A minibinder for a lipocalin-domain protein from Diploptera punctata

The target is a lipocalin/cytosolic fatty-acid binding domain-containing protein from the cockroach Diploptera punctata.

Target sequence: MCSIVHLASVKCQCDLGEAVKYDPEMVEGNSYVGYSAPSLFDNLKRVSMEFKLVGETYESVITLTFKNETKPKKYDSTWKITKNGDRDVKVPELPDLDAVYRIVAAKENKYIIFRGCPEISQGKPLMFIETREKCPDETALKKAVDDLNLDYKFENFTRDKTVNC

Starting binder sequence: KKKSKEEKKFEKLRKEFRKLMREVKDIRNSGDPNSPESKKLIKKLKKERKKVAKQMEKLLKKHPADDKFKDQFLIMEIIIQ

Predicted complex (target, then binder):
């Protein structure tokens, strides 16, 4: 239930927001995922992704560590570029991450902000920020997130606390 | 690579969990999601879903060797919270 107001019938749905254009080739290579909303980093650390563009699909390896473990885990994923520029993401070994993710903000060679609605979130959007740098300019990220004027402000993002900047 | 009895049971529980998630979503996307009937059904479905999640957790505690299903369960819980 996205709203409990009974003044009018309201359907619970995940609004992806406005898409931004982003050159698909600029995604290739390694990125760090150090920020997410609502709270992935309460339970995860050292998340990164490697992308290789093959036609209209990224072959990606997600690296992550669960908070109470020391060894990283790797999961293959595919990120199919859709007609409107979104990413239809499949993670066979972690299928609850499957969703269409939209790029809602980006700065080439700096960051990309994704927003999606995995089925299991029940209309509660999941957002994460990929950065080229392990220690990005957080002032720039805060401005980018807050200017979206969506349901999360930058303060709502959890940060990978194992990163020492 | 033949699936064990425990793997088949975990996959069945995960499928049931996701089915219950879709049923809640379908009611929320209906024309009358806030009716007393819809609210009662959603509450019942969420209770059943929680029961299935407890069964999954219990299975993982009894059979801790299968890291794959542990990881899936942890991701599920991380996203749902």
């Amino acid at each position: 239930m996205c709203s409990i107001v009974h003044l009018a019938s309201v359907k619970c749905q995940c609004d992806l927001g406005e898409a931004v254009k982003y050159d698909p080739e600029m995604v290739e290579g390694n990125s760090y995922v150090g920020y997410s909303a609502p709270s992935l980093f309460d339970n995860l650390k050292r998340v990164s992704m490697e992308f290789k563009l093959v036609g209209e699909t990224y072959e990606s390896v997600i690296t992550l560590t669960f908070k109470n473990e020391t060894k990283p885990k790797k999961y293959d994923s595919t990120w199919k570029i859709t007609k409107n520029g979104d990413r239809d993401v499949k993670v066979p070994e972690l299928p609850d991450l499957d969703a269409v993710y939209r790029i809602v903000a980006a700065k080439e060679n700096k960051y990309i902000i994704f927003r999606g609605c995995p089925e299991i979130s029940q209309g509660k959007p999941l957002m994460f920020i990929e950065t080229r740098e392990k220690c990005p300019d957080e002032t720039a990220l805060k401005k980018a997130v807050d200017d979206l004027n969506l349901d999360y402000k930058f303060e709502n993002f959890t940060r990978d606390k194992t990163v020492n900047c | 690579k033949k699936k064990s009895k425990e793997e088949k049971k975990f996959e069945k529980l995960r499928k049931e969990f996701r089915k219950l998630m879709r049923e809640v979503k379908d009611i929320r996307n209906s024309g009358d999601p806030n009716s007393p009937e819809s609210k009662k059904l959603i509450k019942k479905l969420k209770k059943e879903r929680k029961k299935v999640a407890k069964q999954m957790e219990k299975l993982l505690k009894k059979h801790p060797a299968d890291d794959k299903f542990k990881d899936q369960f942890l991701i599920m819980e991380i996203i749902i919270q």

Everything said here about structure and binding is computed by a structural model, not measured; the effects are likely, but remain unverified.

Q: The first variant makes one change to the starting design, Lys70Arg, on the binder's third helix. What does it do?

A: Predicted affinity stays about level, so the starting design remains the running best. The binder's Lys70 forms a salt bridge with the target's Glu69, and Arg70 forms the same one. Both side chains are positively charged, which probably explains why the swap matters so little.

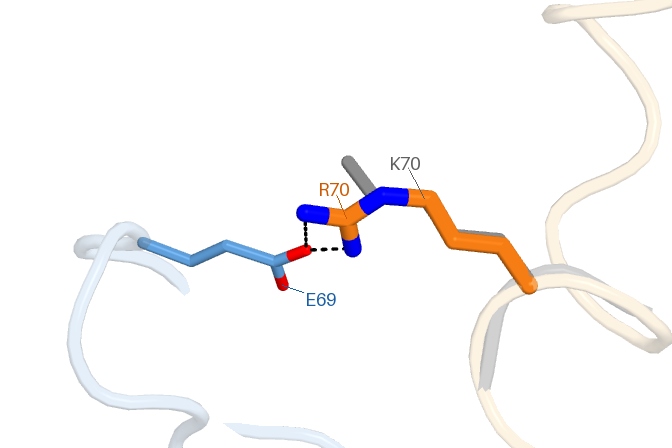
Close-up of Lys70Arg, with the old side chain in gray, the new one in orange and the target's Glu69 in blue. These views use one predicted model apiece and draw its polar contacts as dashes; the text goes by what most predictions agree on, which may be fewer bonds.

Q: The next variant combines Arg28Lys on the binder's first helix with Asp67His and Leu74Ala on its third. How does it compare with the running best?

A: The modelled interface is neither better nor worse overall, and none of the three changes is kept. Arg28 has only slight contact with the target's Val10 and Gln122, and Lys28 has no lasting contact at all. Position 67 touches the target's Lys73 lightly before and after. Ala74 still rests against the target's Phe66, as Leu74 does, while the binder's Val24 loses its contact with Gln122. The level result may reflect how little the first two positions contribute in this pose, though the three effects cannot be separated.

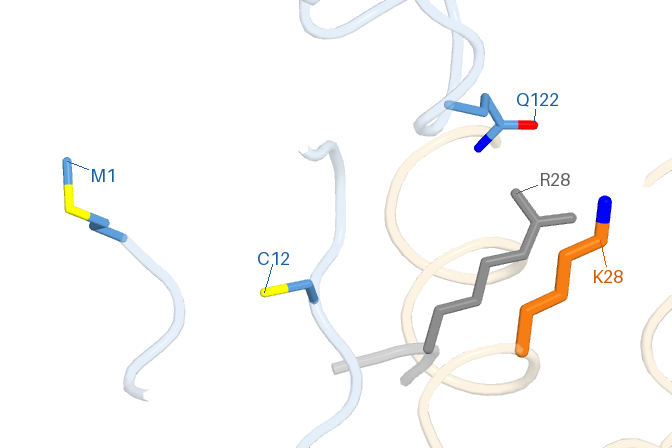
Close-up of Arg28Lys, with the target's Met1, Cys12 and Gln122.

Q: Now Gly31Pro, in a binder loop, is tried together with Gln72Asn and Met76Leu on the third helix. What follows?

A: Predicted affinity decreases, and the running best stands. In that design, Gln72 hydrogen-bonds to the backbone of the target's Glu93 and lies against Pro95, Met76 packs against Ile120, and Gly31 only grazes Lys11. With the changes in place, the model cannot settle on a reliable placement, so there are no new contacts to compare. Asparagine is shorter than glutamine and may not reach as well, but the blame cannot be assigned among the three.

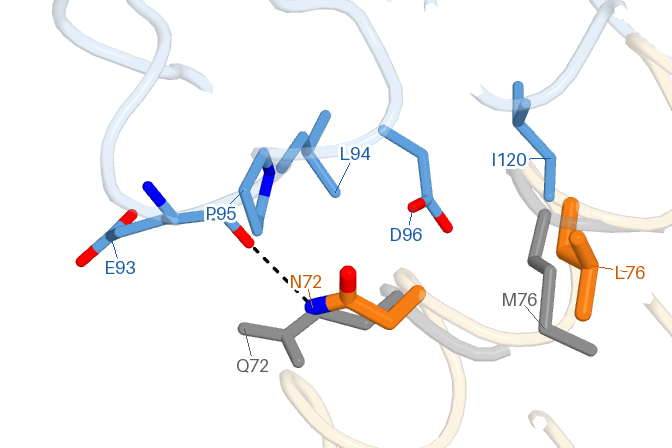
Close-up of Gln72Asn and Met76Leu, with the target's Glu93, Leu94, Pro95, Asp96 and Ile120.

Q: What happens with Arg49Met, a single change on the binder's second helix?

A: The modelled interface improves, and this variant becomes the running best. The gain comes despite a loss: Arg49 hydrogen-bonds to the target's Gln122, whereas Met49 meets that residue only lightly. Elsewhere, the binder's Met21 gains contact with Glu119, and its Arg28 now packs against Gln122 and Lys124, while Ile80 lets go of Ile120. The benefit may therefore come from the neighbors' resettling rather than from Met49's own contact.

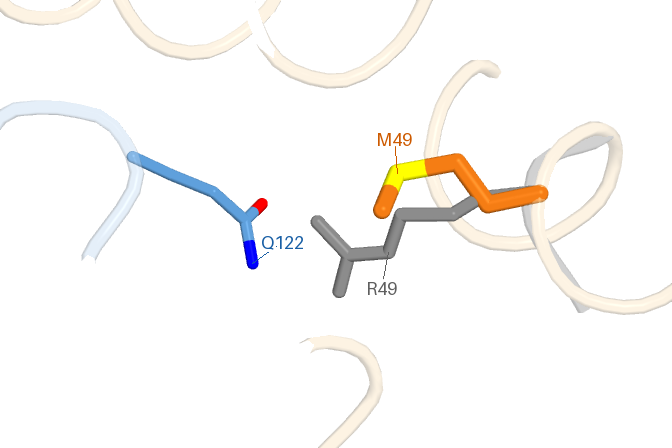
Close-up of Arg49Met, with the old binder laid onto the new pose and the target's Gln122 shown.

Q: Ile75Val trims a side chain on the binder's third helix. Does the size matter?

A: Hardly, by this prediction: affinity is expected to stay about the same, and Ile75 is retained. Both side chains pack against the target's Phe66, Leu94 and Leu97. Valine is slightly smaller but just as nonpolar, which likely suits this greasy patch almost equally well.

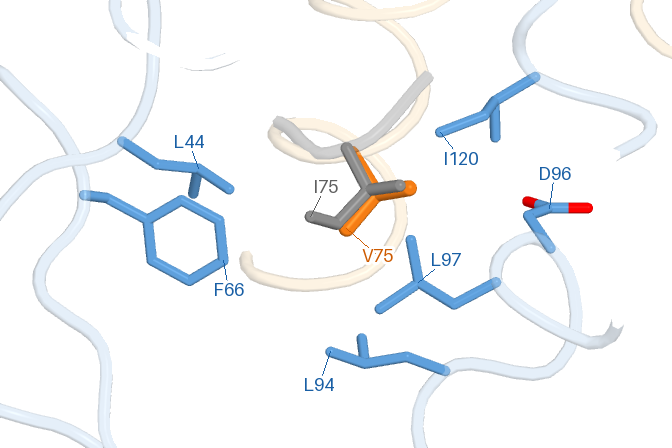
Close-up of Ile75Val, with the target's Leu44, Phe66, Leu94, Asp96, Leu97 and Ile120.

Q: Asp67Glu lengthens an acidic side chain on the third helix. What is the result?

A: Predicted affinity is essentially unchanged, and the running best keeps Asp67. The contact itself does look stronger, since Asp67 only brushes the target's Lys73 while Glu67 forms a salt bridge with it. One possible reason is that a charge pair at the surface gives back much of its value when both partners must shed water.

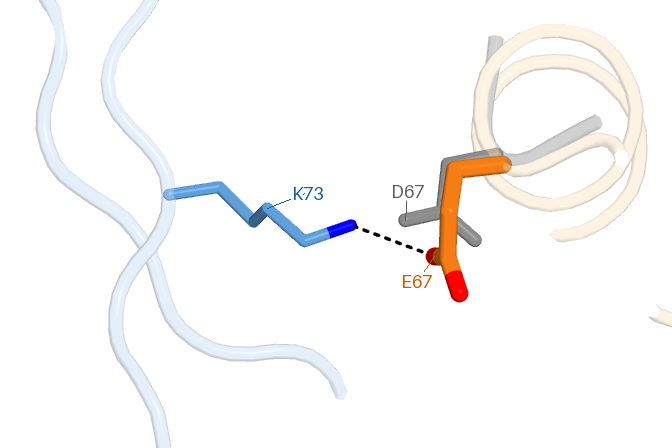
Close-up of Asp67Glu, with the target's Lys73.

Q: The following variant pairs Arg14Tyr on the first helix with Asp71Phe on the third. How does it fare?

A: The modelled interface deteriorates sharply, and neither change is carried forward. In the running best, Arg14 packs against the target's Pro95 and forms a salt bridge with Asp96. Asp71 forms a salt bridge with Lys73, hydrogen-bonds to Tyr75 and also lies against Phe66. The variant has no dependable pose. Both changes remove a charge that has an opposite partner on the target, a plausible cause of the collapse, but the pair does not show which loss weighs more.

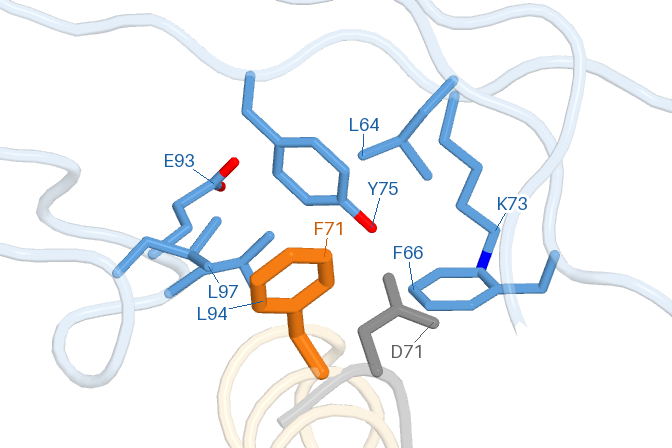
Close-up of Asp71Phe, with the variant laid onto the earlier design's pose and the target's Leu64, Phe66, Lys73, Tyr75, Glu93, Leu94 and Leu97 shown.

Q: Lys46Arg swaps one positive side chain for another on the binder's second helix. What changes?

A: Predicted affinity holds steady, and Lys46 stays. Lys46 has slight contact with the target's Gln122, while Arg46 hydrogen-bonds to it, and the binder's Arg28 also gains contact with Gly123. The added contacts do not explain why the ranking fails to move.

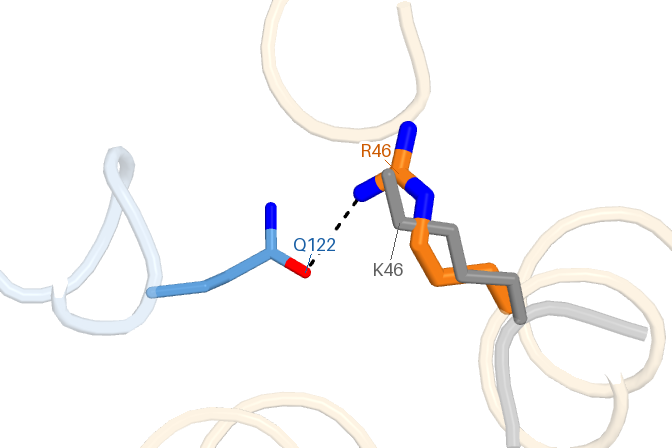
Close-up of Lys46Arg, with the target's Gln122.

Q: Met21Ala cuts back a large side chain in the middle of the first helix. What does the model predict?

A: The change is expected to enhance affinity, and the variant becomes the running best. Met21 packs against the target's Glu119 and Gln122; Ala21 sits against Ile120 instead. The binder's Phe17 and Arg18 also gain contact with Ile120, and Met49 now packs against Gln122. In exchange, Arg18 loses its salt bridge with Asp96, and Arg28 moves away from Lys124. The smaller side chain probably makes room for the helix to sit better over Ile120.

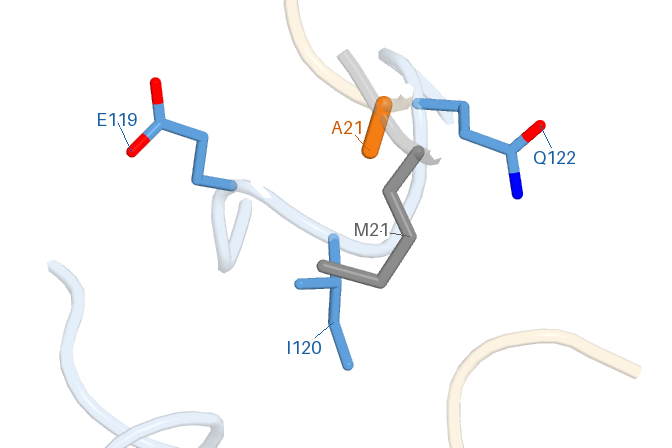
Close-up of Met21Ala, with the target's Glu119, Ile120 and Gln122.

Q: Phe17Tyr adds a single hydroxyl group to a ring on the first helix. Is it tolerated?

A: Not well: predicted affinity decreases, and Phe17 remains in the running best. Both rings pack against the target's Ile120, so the contact partner is the same. The likely difference is polarity, because a hydroxyl near a nonpolar isoleucine costs something unless it finds a partner, and no new hydrogen bond appears.

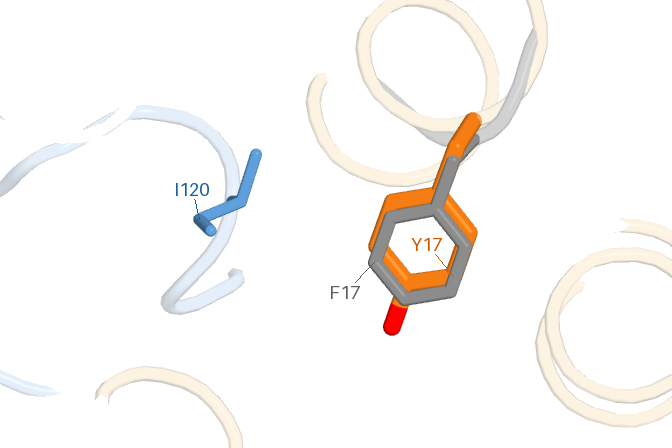
Close-up of Phe17Tyr, with the target's Ile120.

Q: Lys25Ala on the first helix is now joined with Ile79Phe near the end of the third. What does the pair do?

A: The modelled interface improves, and both changes enter the running best. Ala25 keeps the contact of Lys25 with the target's Gln122 but gives up Gly123. Phe79 stays packed against Ile120 and Ser121, loses Asp96, and gains a hydrogen bond from its own backbone to Gln122. Leu74 gains a backbone hydrogen bond to Asn43. Some contacts disappear, including those of Arg14 with Pro95 and of Arg18 and Met76 with Ile120. The larger aromatic ring may fill the space beside Ile120 better, though the pair does not isolate its share.

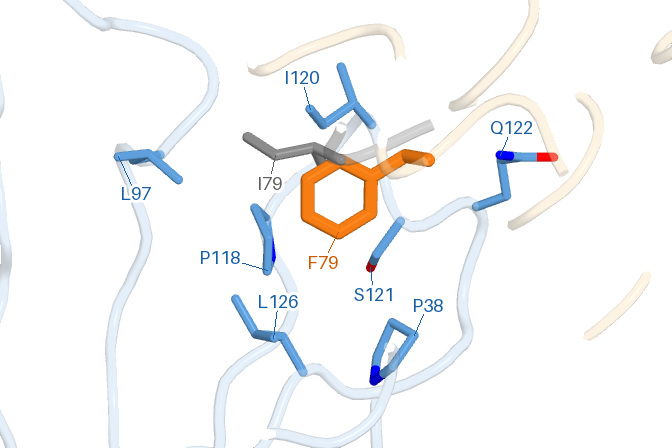
Close-up of Ile79Phe, with the target's Pro38, Leu97, Pro118, Ile120, Ser121, Gln122 and Leu126.

Q: Three changes come next: Arg22Ser on the first helix, and Phe69Met and Gln72Arg on the third. What is their joint effect?

A: Predicted affinity increases, and all three are carried forward in the new running best. Arg22 has a salt bridge with the target's Glu119, which Ser22 replaces with a hydrogen bond to Gln13. Position 69 has no lasting target contact either way. Gln72 already hydrogen-bonds to the backbone of Glu93; Arg72 does so to the backbones of Pro92 and Glu93, and adds a salt bridge with Glu93. That new charge pairing is a reasonable candidate for the gain, but the trio leaves it unproven.

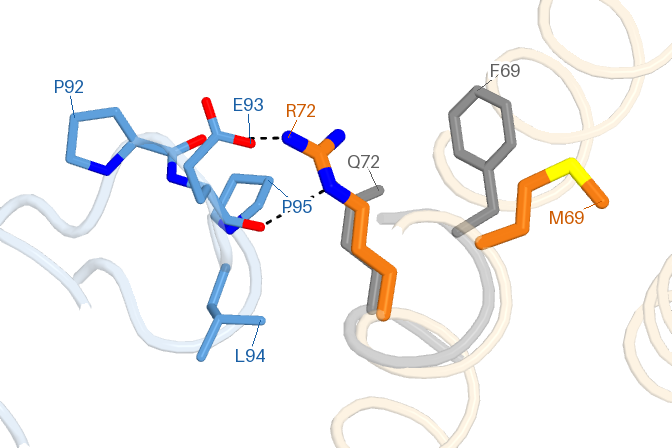
Close-up of Gln72Arg and Phe69Met, with the target's Pro92, Glu93, Leu94 and Pro95.

Q: What about Arg14Ser and Arg28Tyr on the first helix, made together with Ile78Phe on the third?

A: The modelled interface deteriorates, and the running best is unchanged. Arg14 packs against the target's Pro95 and Asp96 and forms a salt bridge with Asp96; Ser14 has only a faint contact with Asp96. Arg28 hydrogen-bonds to the backbone of Gln122, a bond that Tyr28 lacks. Phe78 trades Asn43 and Leu44 for Pro38, Ser39 and Leu126 while keeping Leu40. The lost polar anchors on the first helix may outweigh the new packing, though the changes are not separated.

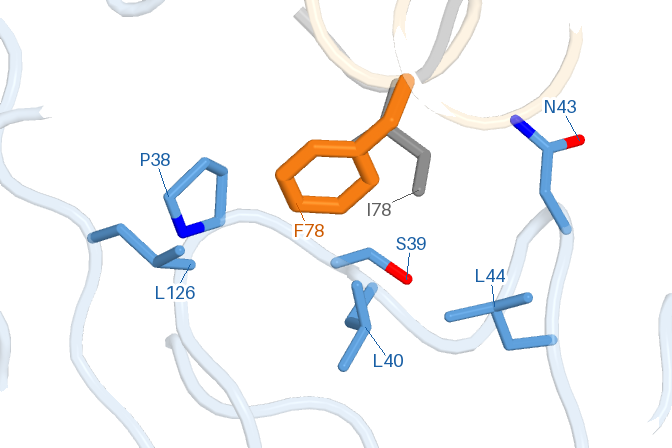
Close-up of Ile78Phe, with the target's Pro38, Ser39, Leu40, Asn43, Leu44 and Leu126.

Q: Val24Ile on the first helix is combined with Asp66Ser in a binder loop. Does either leave a mark?

A: Together they leave predicted affinity roughly where it was, and neither is kept. Val24 and Ile24 both pack against the target's Gln122, and position 66 has no steady contact before or after. Two nonpolar side chains of similar size probably do the same job here.

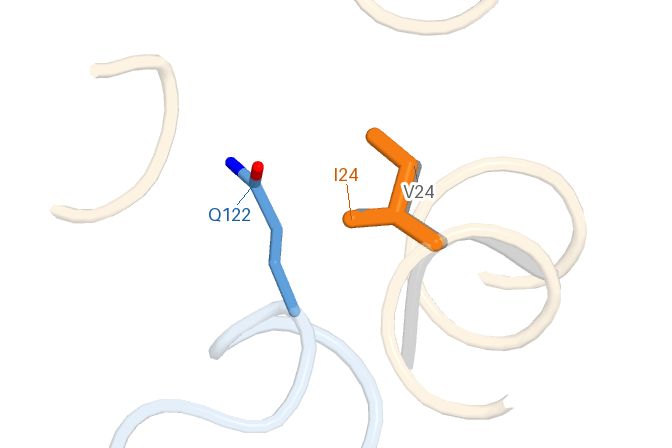
Close-up of Val24Ile, with the target's Gln122.

Q: Ala21Met restores the starting residue at position 21, alongside Ser22His and Arg28Gln, all on the first helix. What is the outcome?

A: The variant is expected to reduce affinity by a large margin, and the running best stands. Met21 touches the target's Ile120 and Gln122, more than Ala21 does, yet the surroundings suffer. His22 loses the hydrogen bond to Gln13, and Gln28 loses the one to the backbone of Gln122. The binder's Asp26 and Asn29 also drop their polar contacts with Lys11 and Gln13. The bulkier methionine may crowd the helix, but the other two changes could share the blame.

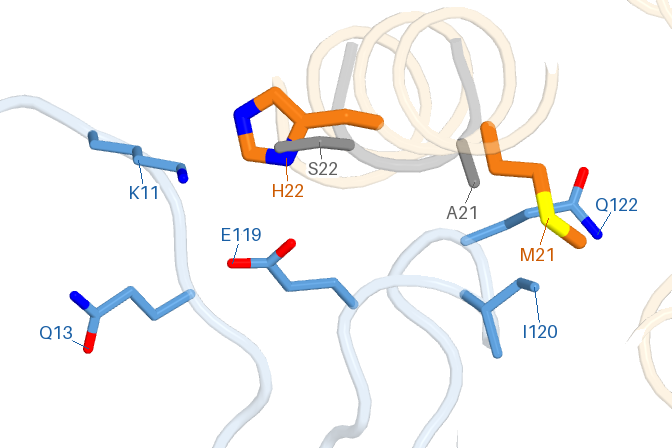
Close-up of Ala21Met and Ser22His, with the target's Lys11, Gln13, Glu119, Ile120 and Gln122.

Q: The last variant brings Arg14Ser on the first helix together with Lys68Leu and Lys70Glu on the third. How does it do?

A: Predicted affinity decreases, and none of the changes is adopted. Ser14 again loses the salt bridge with the target's Asp96. Leu68 packs against Glu93, where Lys68 forms a salt bridge, and Glu70 places a negative charge near Glu69 in place of an attractive one. All three changes discard a favorable charge pairing, which fits the decline without ranking the losses.

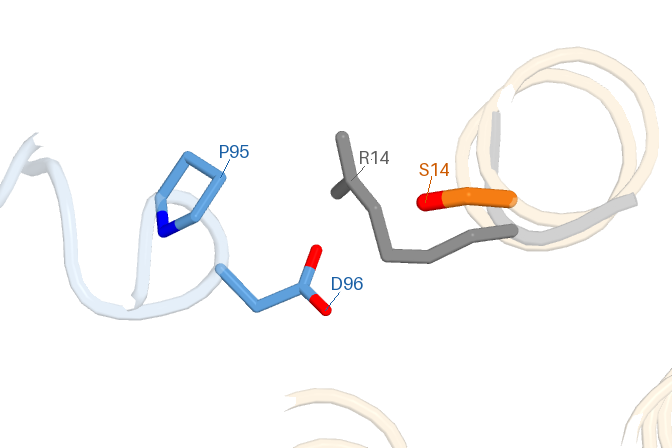
Close-up of Arg14Ser, with the target's Pro95 and Asp96.

Q: Which design is the overall best?

A: It is the running best left standing, with Arg49Met, Met21Ala, Lys25Ala, Ile79Phe, Arg22Ser, Phe69Met and Gln72Arg added to the start. Its predicted affinity is far better than that of the starting design.

Final binder sequence: KKKSKEEKKFEKLRKEFRKLASEVADIRNSGDPNSPESKKLIKKLKKEMKKVAKQMEKLLKKHPADDKMKDRFLIMEIFIQ

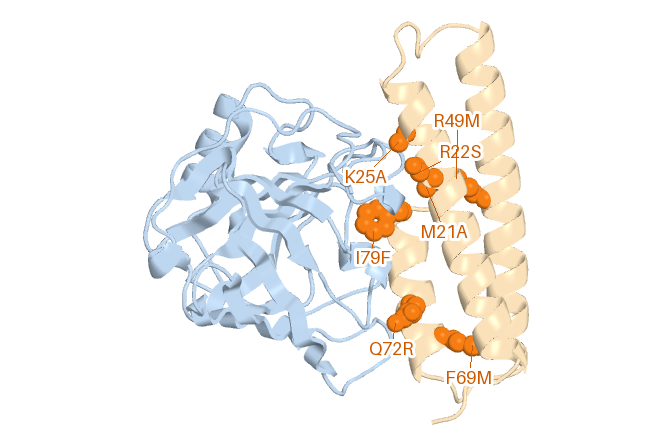
The whole final complex, with the target in pale blue, the binder in pale orange and the side chains that differ from the start as orange spheres.

Q: What does this target want from a binder?

A: The predictions favor a nonpolar core edged with matched charges. Around the target's Ile120, they favor phenylalanine at binder position 17, where tyrosine alone does worse, and small alanine at 21, where methionine alone does worse. Methionine is preferred to arginine at 49. Phenylalanine at 79 belongs to an improving pair, so its own value is likely but unproven. Against the target's Phe66, Leu94 and Leu97, position 75 needs a branched nonpolar side chain, and isoleucine and valine serve about equally.

At the edges, the binder's charges should oppose the target's. A positive side chain at 70 suits Glu69, whether lysine or arginine, and arginine at 72 probably helps by meeting Glu93. Arginine at 14, facing Asp96, and aspartate at 71, facing Lys73, look worth keeping: every variant that replaces either one does worse, though always alongside other changes. Position 28 is less certain, since lysine is tolerated in an early group while tyrosine and glutamine appear only in groups that decline.

The things to avoid are a polar group against Ile120, bulk at position 21, and like charges facing Glu69 or Glu93. An added contact is not a reliable guide by itself: new polar contacts at positions 46 and 67 leave predicted affinity level, while losing one at 49 accompanies a gain.